# Designing a minibinder against Xa21

How can a small helical protein cover an oily surface while also satisfying the charges around it? That is the problem posed by this largely helical site on the receptor kinase-like protein Xa21 from Jatropha curcas, where leucine, isoleucine and methionine mix with acidic and basic residues.

The target sequence, possibly a single domain: MSNLRIAEYGLGSKVSTKGDIYSYGILLLEMITRKRPTDDMFKEGLNLRKFVESALPNEVSEVADPILLQEGGQSNDRIMIECLISILEIGISCSAELPTDRMDISDAAIEHCLIRDKLKDI

The starting design, a 67-residue binder with two helices: DDDDDDDRDARVAELAARHARSAGEFLARVIRKRYPGDPDSAREWERRFERTARRFRRAIRRRRRRR

In silico complex, binder last:
Amino acid sequence: MSNLRIAEYGLGSKVSTKGDIYSYGILLLEMITRKRPTDDMFKEGLNLRKFVESALPNEVSEVADPILLQEGGQSNDRIMIECLISILEIGISCSAELPTDRMDISDAAIEHCLIRDKLKDI
Amino acid sequence: DDDDDDDRDARVAELAARHARSAGEFLARVIRKRYPGDPDSAREWERRFERTARRFRRAIRRRRRRR
């Protein structure tokens, strides 16, 4: 049986960019926090997106995987924290509940470029 | 003239497309710190990111060539 790649076929004659952006946003949040959207702590109105959003920008250490914050080097900690915050903010913007509130794909690509420039000195 | 707005927007879009892979490589390094000696887990995340970046690239190309 051949494998079907549903995302490559799209729906109808259009490619669904808003669904792809949403999944990308969730992926970013999951990667940085090390928490699945289905984690047992997410109940009674709390979800991964709200968990992260309530901690930004001043409490990123409360939601990010601690191993990401322990790179060492005192001069690099501030740049790493700023990059983590930027990535999480992209994740939140991409995962907005309403598709029309989500980040446009061109803007998401620009944000990746800005993040890369910040990481260039690491 | 190196300040044309339309040309600048097009170059930013091209740079952003090239940098999508670099962001994926950065995040893949994050995973490898998290799972040292477990290349299968790191490779799974990297493949998910690469698939998403390829979908973004195709979607941008189709929007620019709608007709």
């Amino acid at each position: 049986m051949s494998n079907l790649r549903i995302a490559e076929y799209g729906l109808g004659s259009k490619v669904s960019t808003k669904g792809d952006i949403y999944s990308y946003g969730i992926l970013l949040l999951e990667m940085i926090t090390r928490k699945r959207p289905t984690d047992d702590m997410f109940k009674e109105g709390l979800n991964l997106r709200k968990f992260v959003e309530s901690a930004l920008p001043n409490e990123v250490s409360e939601v990010a995987d601690p191993i990401l914050l322990q790179e060492g080097g005192q001069s690099n900690d501030r740049i790493m924290i700023e990059c983590l915050i930027s990535i999480l903010e992209i994740g939140i913007s991409c995962s907005a509940e309403l598709p029309t509130d989500r980040m446009d794909i061109s803007d998401a690509a620009i944000e990746h470029c800005l993040i890369r420039d910040k990481l260039k000195d690491i | 003239d190196d300040d044309d707005d339309d040309d600048r927007d097009a170059r930013v879009a091209e740079l952003a497309a090239r940098h999508a892979r670099s962001a994926g490589e950065f995040l893949a390094r994050v995973i490898r710190k998290r799972y040292p000696g477990d290349p299968d887990s790191a490779r799974e995340w990297e493949r998910r990111f690469e698939r998403t970046a390829r979908r973004f690239r195709r979607a941008i190309r189709r929007r620019r060539r709608r007709r």

All structures and binding effects described here are computed predictions, not measurements. Each step modifies the best design so far. Changed residues always belong to the binder, and the residues they touch belong to the target.

## Step 1

Problem: In helix 1, Ala16 rests on target Ala109, Ser22 hydrogen-bonds to Arg116, and Leu27 lies against Met31. What follows from Ala16 to Val, Ser22 to Asp and Leu27 to Lys?

Solution: Predicted affinity rises sharply, and all three are kept. The binder shifts, with Val16 reaching Ile105 as well, while Asp22 only grazes Arg116. Lys27 retains Met31, hydrogen-bonds to its backbone and forms a salt bridge with Asp65. Lysine's oily stem and charged tip plausibly suit this boundary, although the credit is shared.

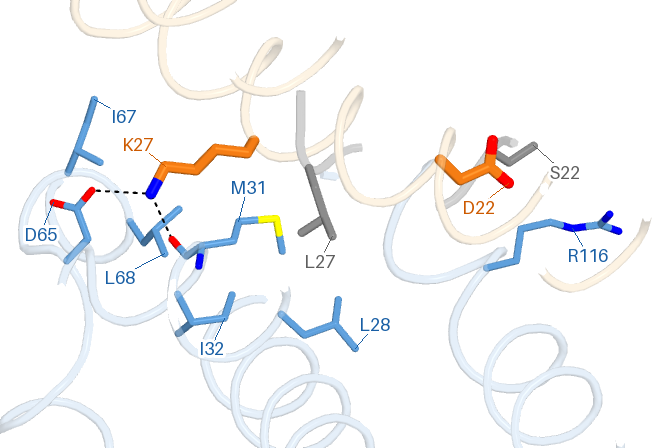
Leu27 to Lys and Ser22 to Asp near target Met31, Asp65 and Arg116, with old side chains gray, new ones orange and target residues blue. These views use one predicted model apiece and draw its polar contacts as dashes; the text follows the consensus of the predictions, so the two can differ.

## Step 2

Problem: Ala23 in helix 1 touches target Met31, and the loop residue Tyr35 touches Ile67. How do Ala23 to Phe and Tyr35 to Phe fare?

Solution: The predicted effect is strongly negative, and no reliable binding arrangement emerges. A rigid ring may crowd position 23, but the missing tyrosine hydroxyl could also matter.

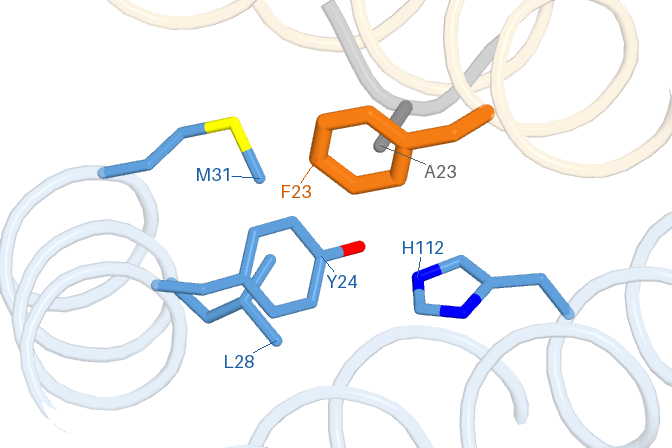
Ala23 to Phe beside target Tyr24, Leu28, Met31 and His112.

## Step 3

Problem: In helix 1, Ala13 grazes target Ile105, and Arg29 hydrogen-bonds to the backbone of Leu119 and Ile122. Phe49 in helix 2 covers Tyr24, Leu27, Leu28 and Met31. What about Ala13 to Leu, Arg29 to Phe and Phe49 to Leu?

Solution: The trio is predicted to weaken binding greatly, leaving the binder's placement uncertain. Phenylalanine cannot supply arginine's hydrogen bonds and leucine offers less surface than a ring, but neither explanation is tested separately.

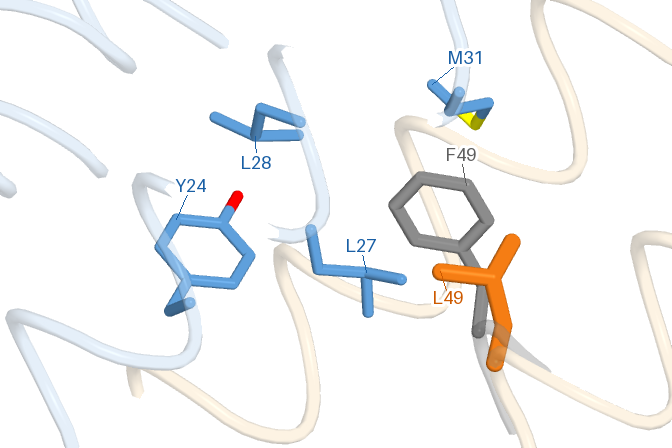
Phe49 to Leu with target Tyr24, Leu27, Leu28 and Met31.

## Step 4

Problem: Ala13, Ala23 and Ile31 of helix 1 meet target Ile105, Met31 and Ile67, respectively. Phe56 of helix 2 contacts Asp20, Ile21, Tyr24 and Ile105. What happens with Ala13 to Met, Ala23 to Ile, Ile31 to Ser and Phe56 to Arg?

Solution: The variant badly underperforms in silico and cannot be placed with confidence. Putting serine and arginine against hydrophobic partners is a plausible cause, though no single change can be blamed.

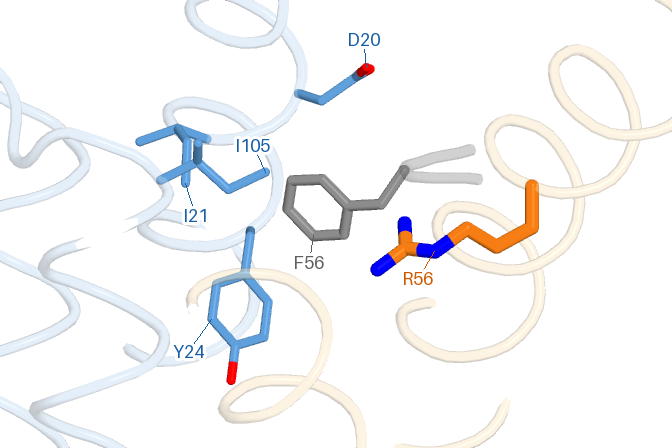
Phe56 to Arg, overlaid on the earlier complex, with target Asp20, Ile21, Tyr24 and Ile105.

## Step 5

Problem: Arg55 in helix 2 forms a salt bridge with target Asp20 and a hydrogen bond with Ser23. What does Arg55 to His do?

Solution: Predicted affinity falls steeply. His55 only brushes Asp20, and binder Phe26 loses contact with Met31. Shorter and mostly uncharged, histidine probably cannot reproduce arginine's polar interactions from here.

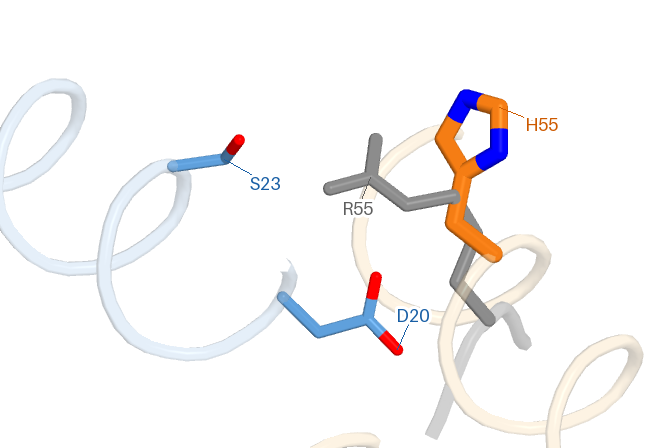
Arg55 to His near target Asp20 and Ser23.

## Step 6

Problem: Arg34 in helix 1 hydrogen-bonds to the backbone of target Ile67 and Leu68 and pairs with Glu71. Ile60 in helix 2 grazes Thr17. How do Arg34 to Glu and Ile60 to Val compare?

Solution: Together they are predicted to be very damaging. Glu34 keeps contact with Ile67 but none of the polar bonds, Val60 has no consistent partner, and binder Phe26 leaves Met31. Losing arginine's bonds may contribute in this setting, but that change is not isolated.

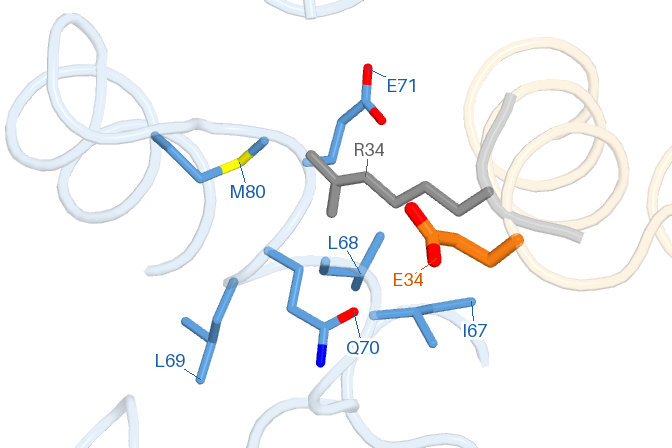
Arg34 to Glu beside target Ile67, Leu68 and Glu71.

## Step 7

Problem: Phe26 in helix 1 sits among target Met31, Met80, Ile87, Leu119 and Ile122. What is the effect of Phe26 to Tyr?

Solution: This one change is predicted to weaken binding severely, and the model finds no dependable fit. The pocket is hydrophobic, so the added hydroxyl probably lacks room or a hydrogen-bonding partner.

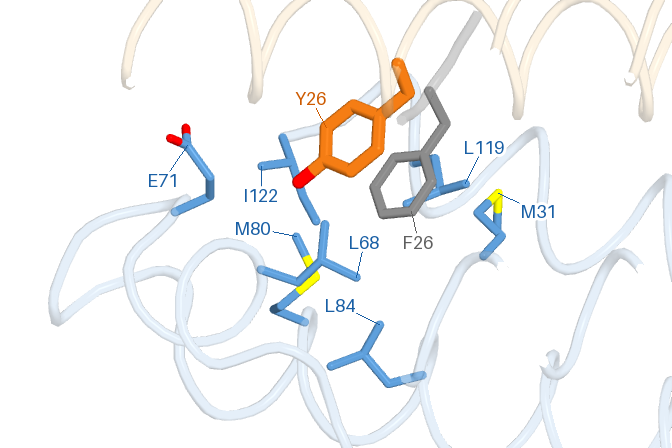
Phe26 to Tyr among target Met31, Met80, Leu119 and Ile122.

## Step 8

Problem: Phe56 in helix 2 lies against target Asp20, Ile21, Tyr24 and Ile105. How does Phe56 to Lys perform?

Solution: The predicted effect is heavily negative, with no trustworthy complex. Lysine could in principle pair with Asp20, but the three hydrophobic neighbors appear to matter more. That reading also fits the arginine variant in step 4.

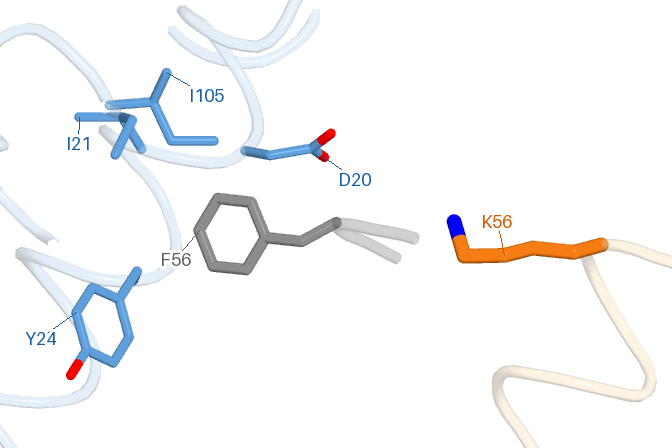
Phe56 to Lys, overlaid on the earlier complex, with target Asp20, Ile21, Tyr24 and Ile105.

## Step 9

Problem: In helix 1, Ala20 touches target Tyr24, and Arg34 bonds to Ile67, Leu68 and Glu71. In helix 2, Phe49 covers the patch around Leu28, and Arg55 pairs with Asp20. What results from Ala20 to Leu, Arg34 to Leu, Phe49 to Asn and Arg55 to Gln?

Solution: Predicted affinity falls a long way, and the binding geometry is unresolved. Two salt bridges become impossible, a ring disappears and a small residue grows, so several causes are plausible.

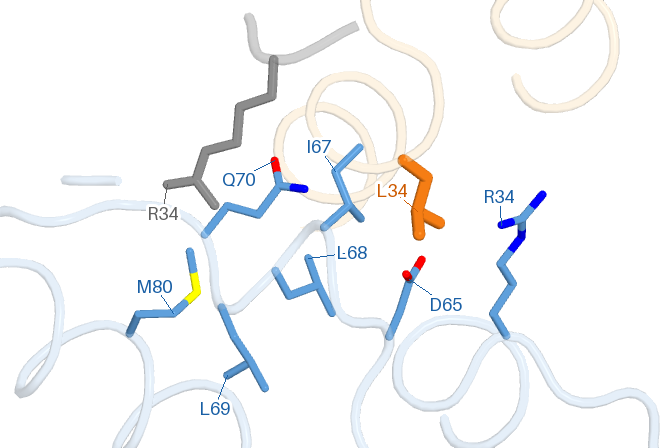
Arg34 to Leu, overlaid on the earlier complex, near target Asp65, Ile67, Leu68 and Gln70.

## Step 10

Problem: Ala23 in helix 1 touches target Met31, while Ala59 in helix 2 skims Val15 and Asp20. What comes of Ala23 to Ile and Ala59 to His?

Solution: The pair is predicted to strengthen binding and is carried forward. Ile23 meets Leu28, and His59 lies against Ser16 and Thr17, hydrogen-bonding to Thr17 and Asp20. Each seems to fill space with matching chemistry, perhaps offsetting the loss of Arg55's salt bridge and Phe26's contact with Met31. Ile23 also appeared in step 4, so a poor combination need not condemn every member.

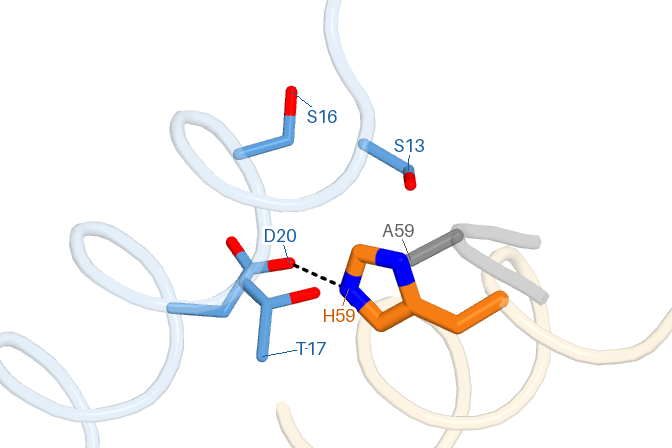
Ala59 to His, with the earlier binder overlaid, near target Ser16, Thr17 and Asp20.

## Step 11

Problem: In helix 1, Ile23 touches target Leu28, Lys27 bonds to Met31 and Asp65, and Arg34 rests on Ile67. How do Ile23 to Met, Lys27 to Phe and Arg34 to Glu fare?

Solution: This design underperforms in silico by a wide margin. Met23 adds Ile87 and Phe27 contacts Met31, Leu68 and Ile87, but lysine's polar bonds vanish and Glu34 approaches the like-charged Glu71. Binder Phe26, Arg29 and Val30 also lose contacts. The new hydrophobic packing apparently cannot compensate.

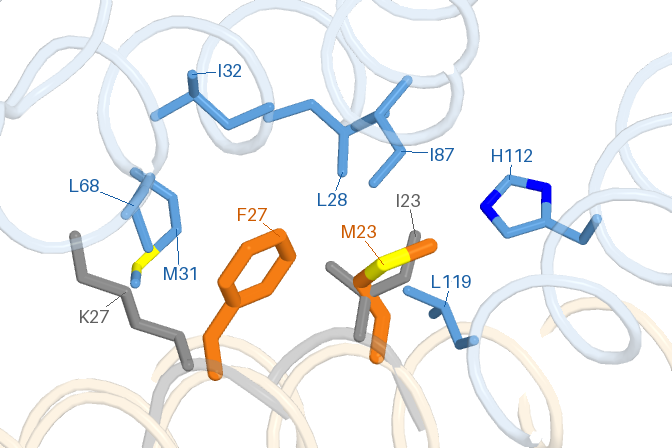
Lys27 to Phe and Ile23 to Met among target Leu28, Met31, Leu68 and Ile87.

## Step 12

Problem: Phe49 in helix 2 spans target Tyr24, Leu27, Leu28 and Met31. What does Phe49 to Met bring?

Solution: The predicted effect is negative. Met49 retains Leu27 and Met31 but misses Tyr24 and Leu28, while helix 1 gains some contacts and loses another. Reduced coverage of this patch may explain the cost.

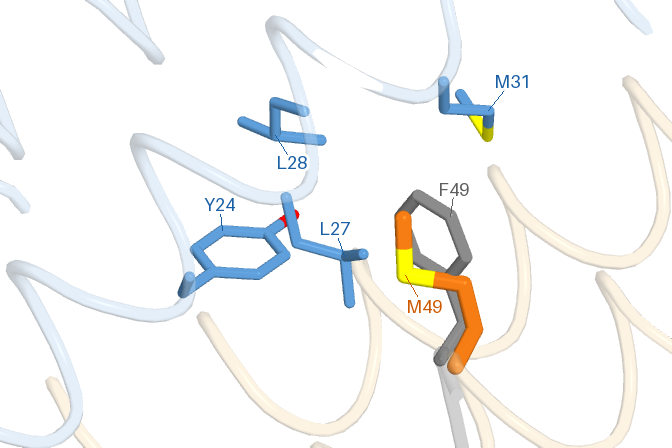
Phe49 to Met against target Tyr24, Leu27, Leu28 and Met31.

## Step 13

Problem: His19 in helix 1 leans on target His112 and Arg116. What happens with His19 to Gly?

Solution: The change is predicted to be advantageous and is kept. Gly19 only skims Tyr24 and His112, but binder Leu15 gains Ala109, and both Ile23 and Phe26 now reach Ile87. His59 loses its Ser16 contact and Thr17 hydrogen bond. Glycine usually destabilizes helices, yet removing bulk here may let the helix settle closer.

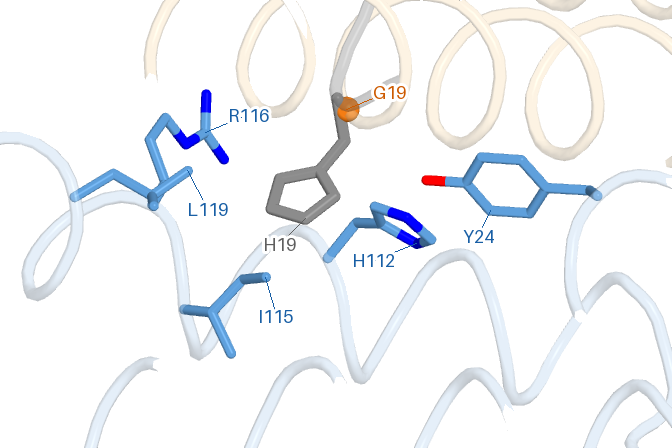
His19 to Gly near target Tyr24, His112 and Arg116.

## Step 14

Problem: In helix 1, Asp9 and Glu25 lack consistent partners, Val12 touches target Ile105 and Ser106, and Ala13 grazes Ile105. What about Asp9 to Arg, Val12 to Ala, Ala13 to Phe and Glu25 to Ala?

Solution: The variant outperforms the best design so far in silico and replaces it. Phe13 lies against Thr17 and Ile105, Ala12 retains Ile105, Arg9 brushes Thr17 and Ile105, and Ala25 stays clear. Binder Arg34 loses a hydrogen bond to Gln70. The ring's added coverage is a likely contributor, though it is not tested alone.

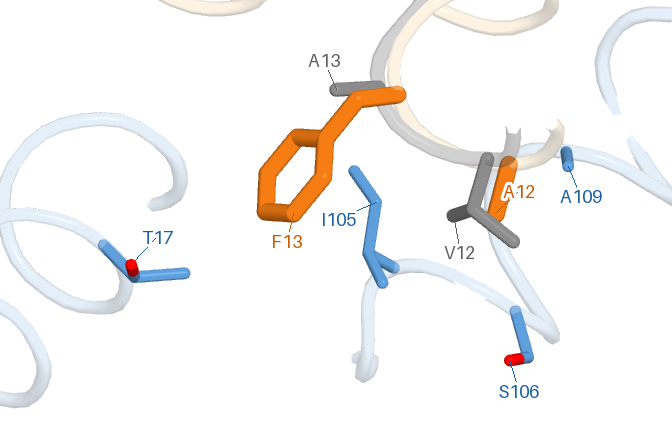
Val12 to Ala and Ala13 to Phe beside target Thr17, Ile105 and Ser106.

## Step 15

Problem: Along helix 1, Ala12 touches target Ile105, Phe26 fills the pocket around Leu84 and Ile87, and Val30 meets Ile67 and Leu68. What follows from Ala12 to Pro, Phe26 to Tyr and Val30 to Met?

Solution: The set is predicted to be highly damaging. The binder sits differently, with Tyr26 against Arg116, Leu119 and Lys120, Met30 against Ile122, and Pro12 still on Ile105. As in step 7, the pocket seems to reject a hydroxyl, and proline may also disturb the helix.

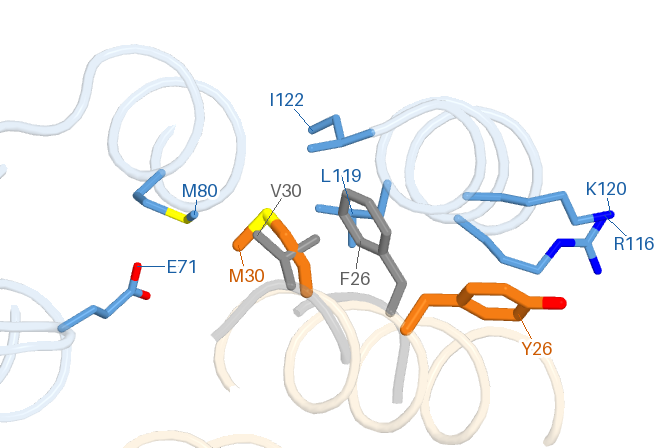
Phe26 to Tyr and Val30 to Met, with the earlier binder overlaid, near target Arg116, Leu119, Lys120 and Ile122.

## Step 16

Problem: In helix 1, Arg9 brushes target Thr17 and Ile105, and Ile23 touches Leu28 and Ile87. In helix 2, Phe49 covers its hydrophobic patch and Arg55 again pairs with Asp20. How do Arg9 to Gln, Ile23 to Val, Phe49 to Ala and Arg55 to Lys perform?

Solution: Predicted affinity falls. Gln9 skims Ile105 and Val23 adds Met31, but Ala49 only grazes Leu27, and Lys55 touches Asp20 without a salt bridge. Either loss could contribute.

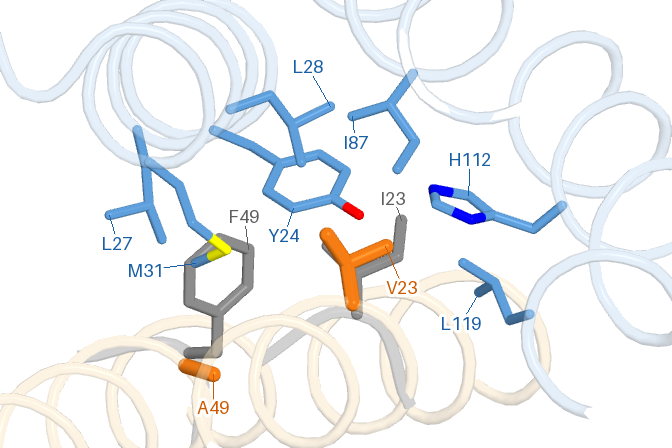
Ile23 to Val and Phe49 to Ala near target Leu27, Leu28, Met31 and Ile87.

## Step 17

Problem: Arg34 in helix 1 touches target Gln70 and hydrogen-bonds to Ile67's backbone. In helix 2, Ser41 grazes target Arg34, Phe49 covers the Leu28 patch, and Arg62 skims Ser13. What results from Arg34 to Glu, Ser41 to His, Phe49 to Ser and Arg62 to Ile?

Solution: The combination is predicted to be tolerated, with about the same affinity, and is not adopted. Glu34 loses the hydrogen bond and Ser49 makes only faint contact. Meanwhile His41 meets target Arg34, Ile62 meets Val15, and binder Trp45 gains Leu27. These gains may balance the losses, so neither binder Arg34 nor Phe49 seems indispensable.

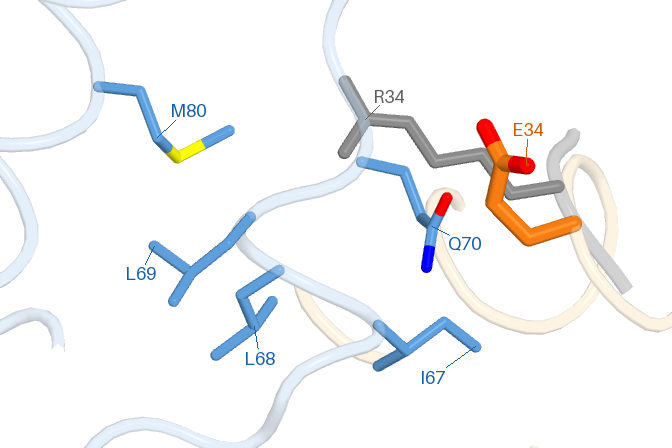
Arg34 to Glu beside target Ile67, Leu68 and Gln70.

## Step 18

Problem: Leu15 in helix 1 contacts target Ala109 and Cys113. What does Leu15 to Ile do?

Solution: Predicted affinity is essentially unchanged, and leucine stays. Ile15 keeps only Ala109, and binder Asp22 loses a salt bridge with Arg116, suggesting that neither lost contact is decisive.

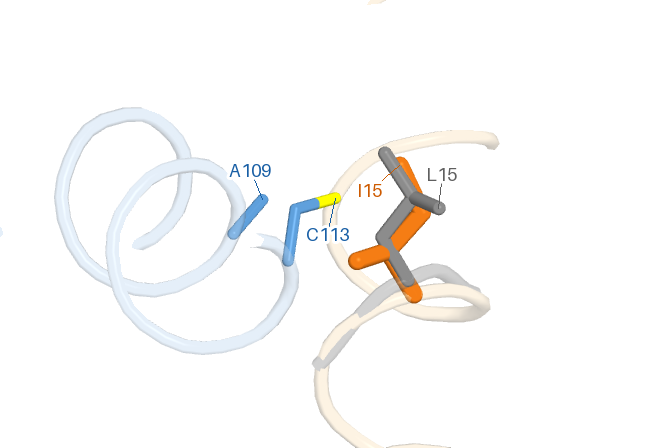
Leu15 to Ile beside target Ala109 and Cys113.

## What this target wants from a binder

The best design overall combines the changes from steps 1, 10, 13 and 14. It is predicted to bind far more strongly than the start, with a confidently modelled interface.

Its sequence: DDDDDDDRRARAFELVARGARDIGAFKARVIRKRYPGDPDSAREWERRFERTARRFRRHIRRRRRRR

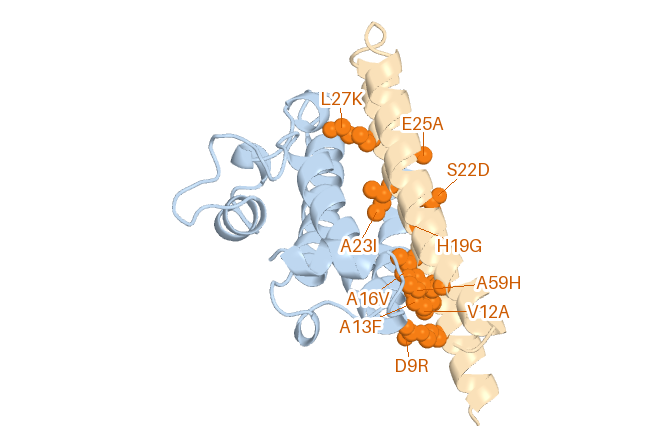
The final complex, with the target pale blue, the binder pale orange and side chains that differ from the start as orange spheres.

The predictions favor a hydrophobic center anchored by two binder phenylalanines. Phe26 occupies the pocket of target Leu68, Met80, Leu84, Ile87, Leu119 and Ile122, while Phe56 covers Ile21, Tyr24 and Ile105. Binder Phe49 is preferred over methionine on the Leu28 patch, although its loss can apparently be offset. A minimal residue is favored at binder position 19. Phe13, Val16 and Ile23 extend the hydrophobic face, but their support comes only from combined changes.

Around that center, the predictions favor polar side chains that reach specific partners: binder Lys27 to target Asp65, and Arg55 and His59 to Asp20. Of these, only Arg55 is tested alone. Binder position 15 accepts leucine or isoleucine, and the value of arginine at 34 appears to depend on context.

The clearest things to avoid, according to the predictions, are a hydroxyl on the ring at binder position 26, a positive charge in place of the ring at 56, and histidine in place of arginine at 55.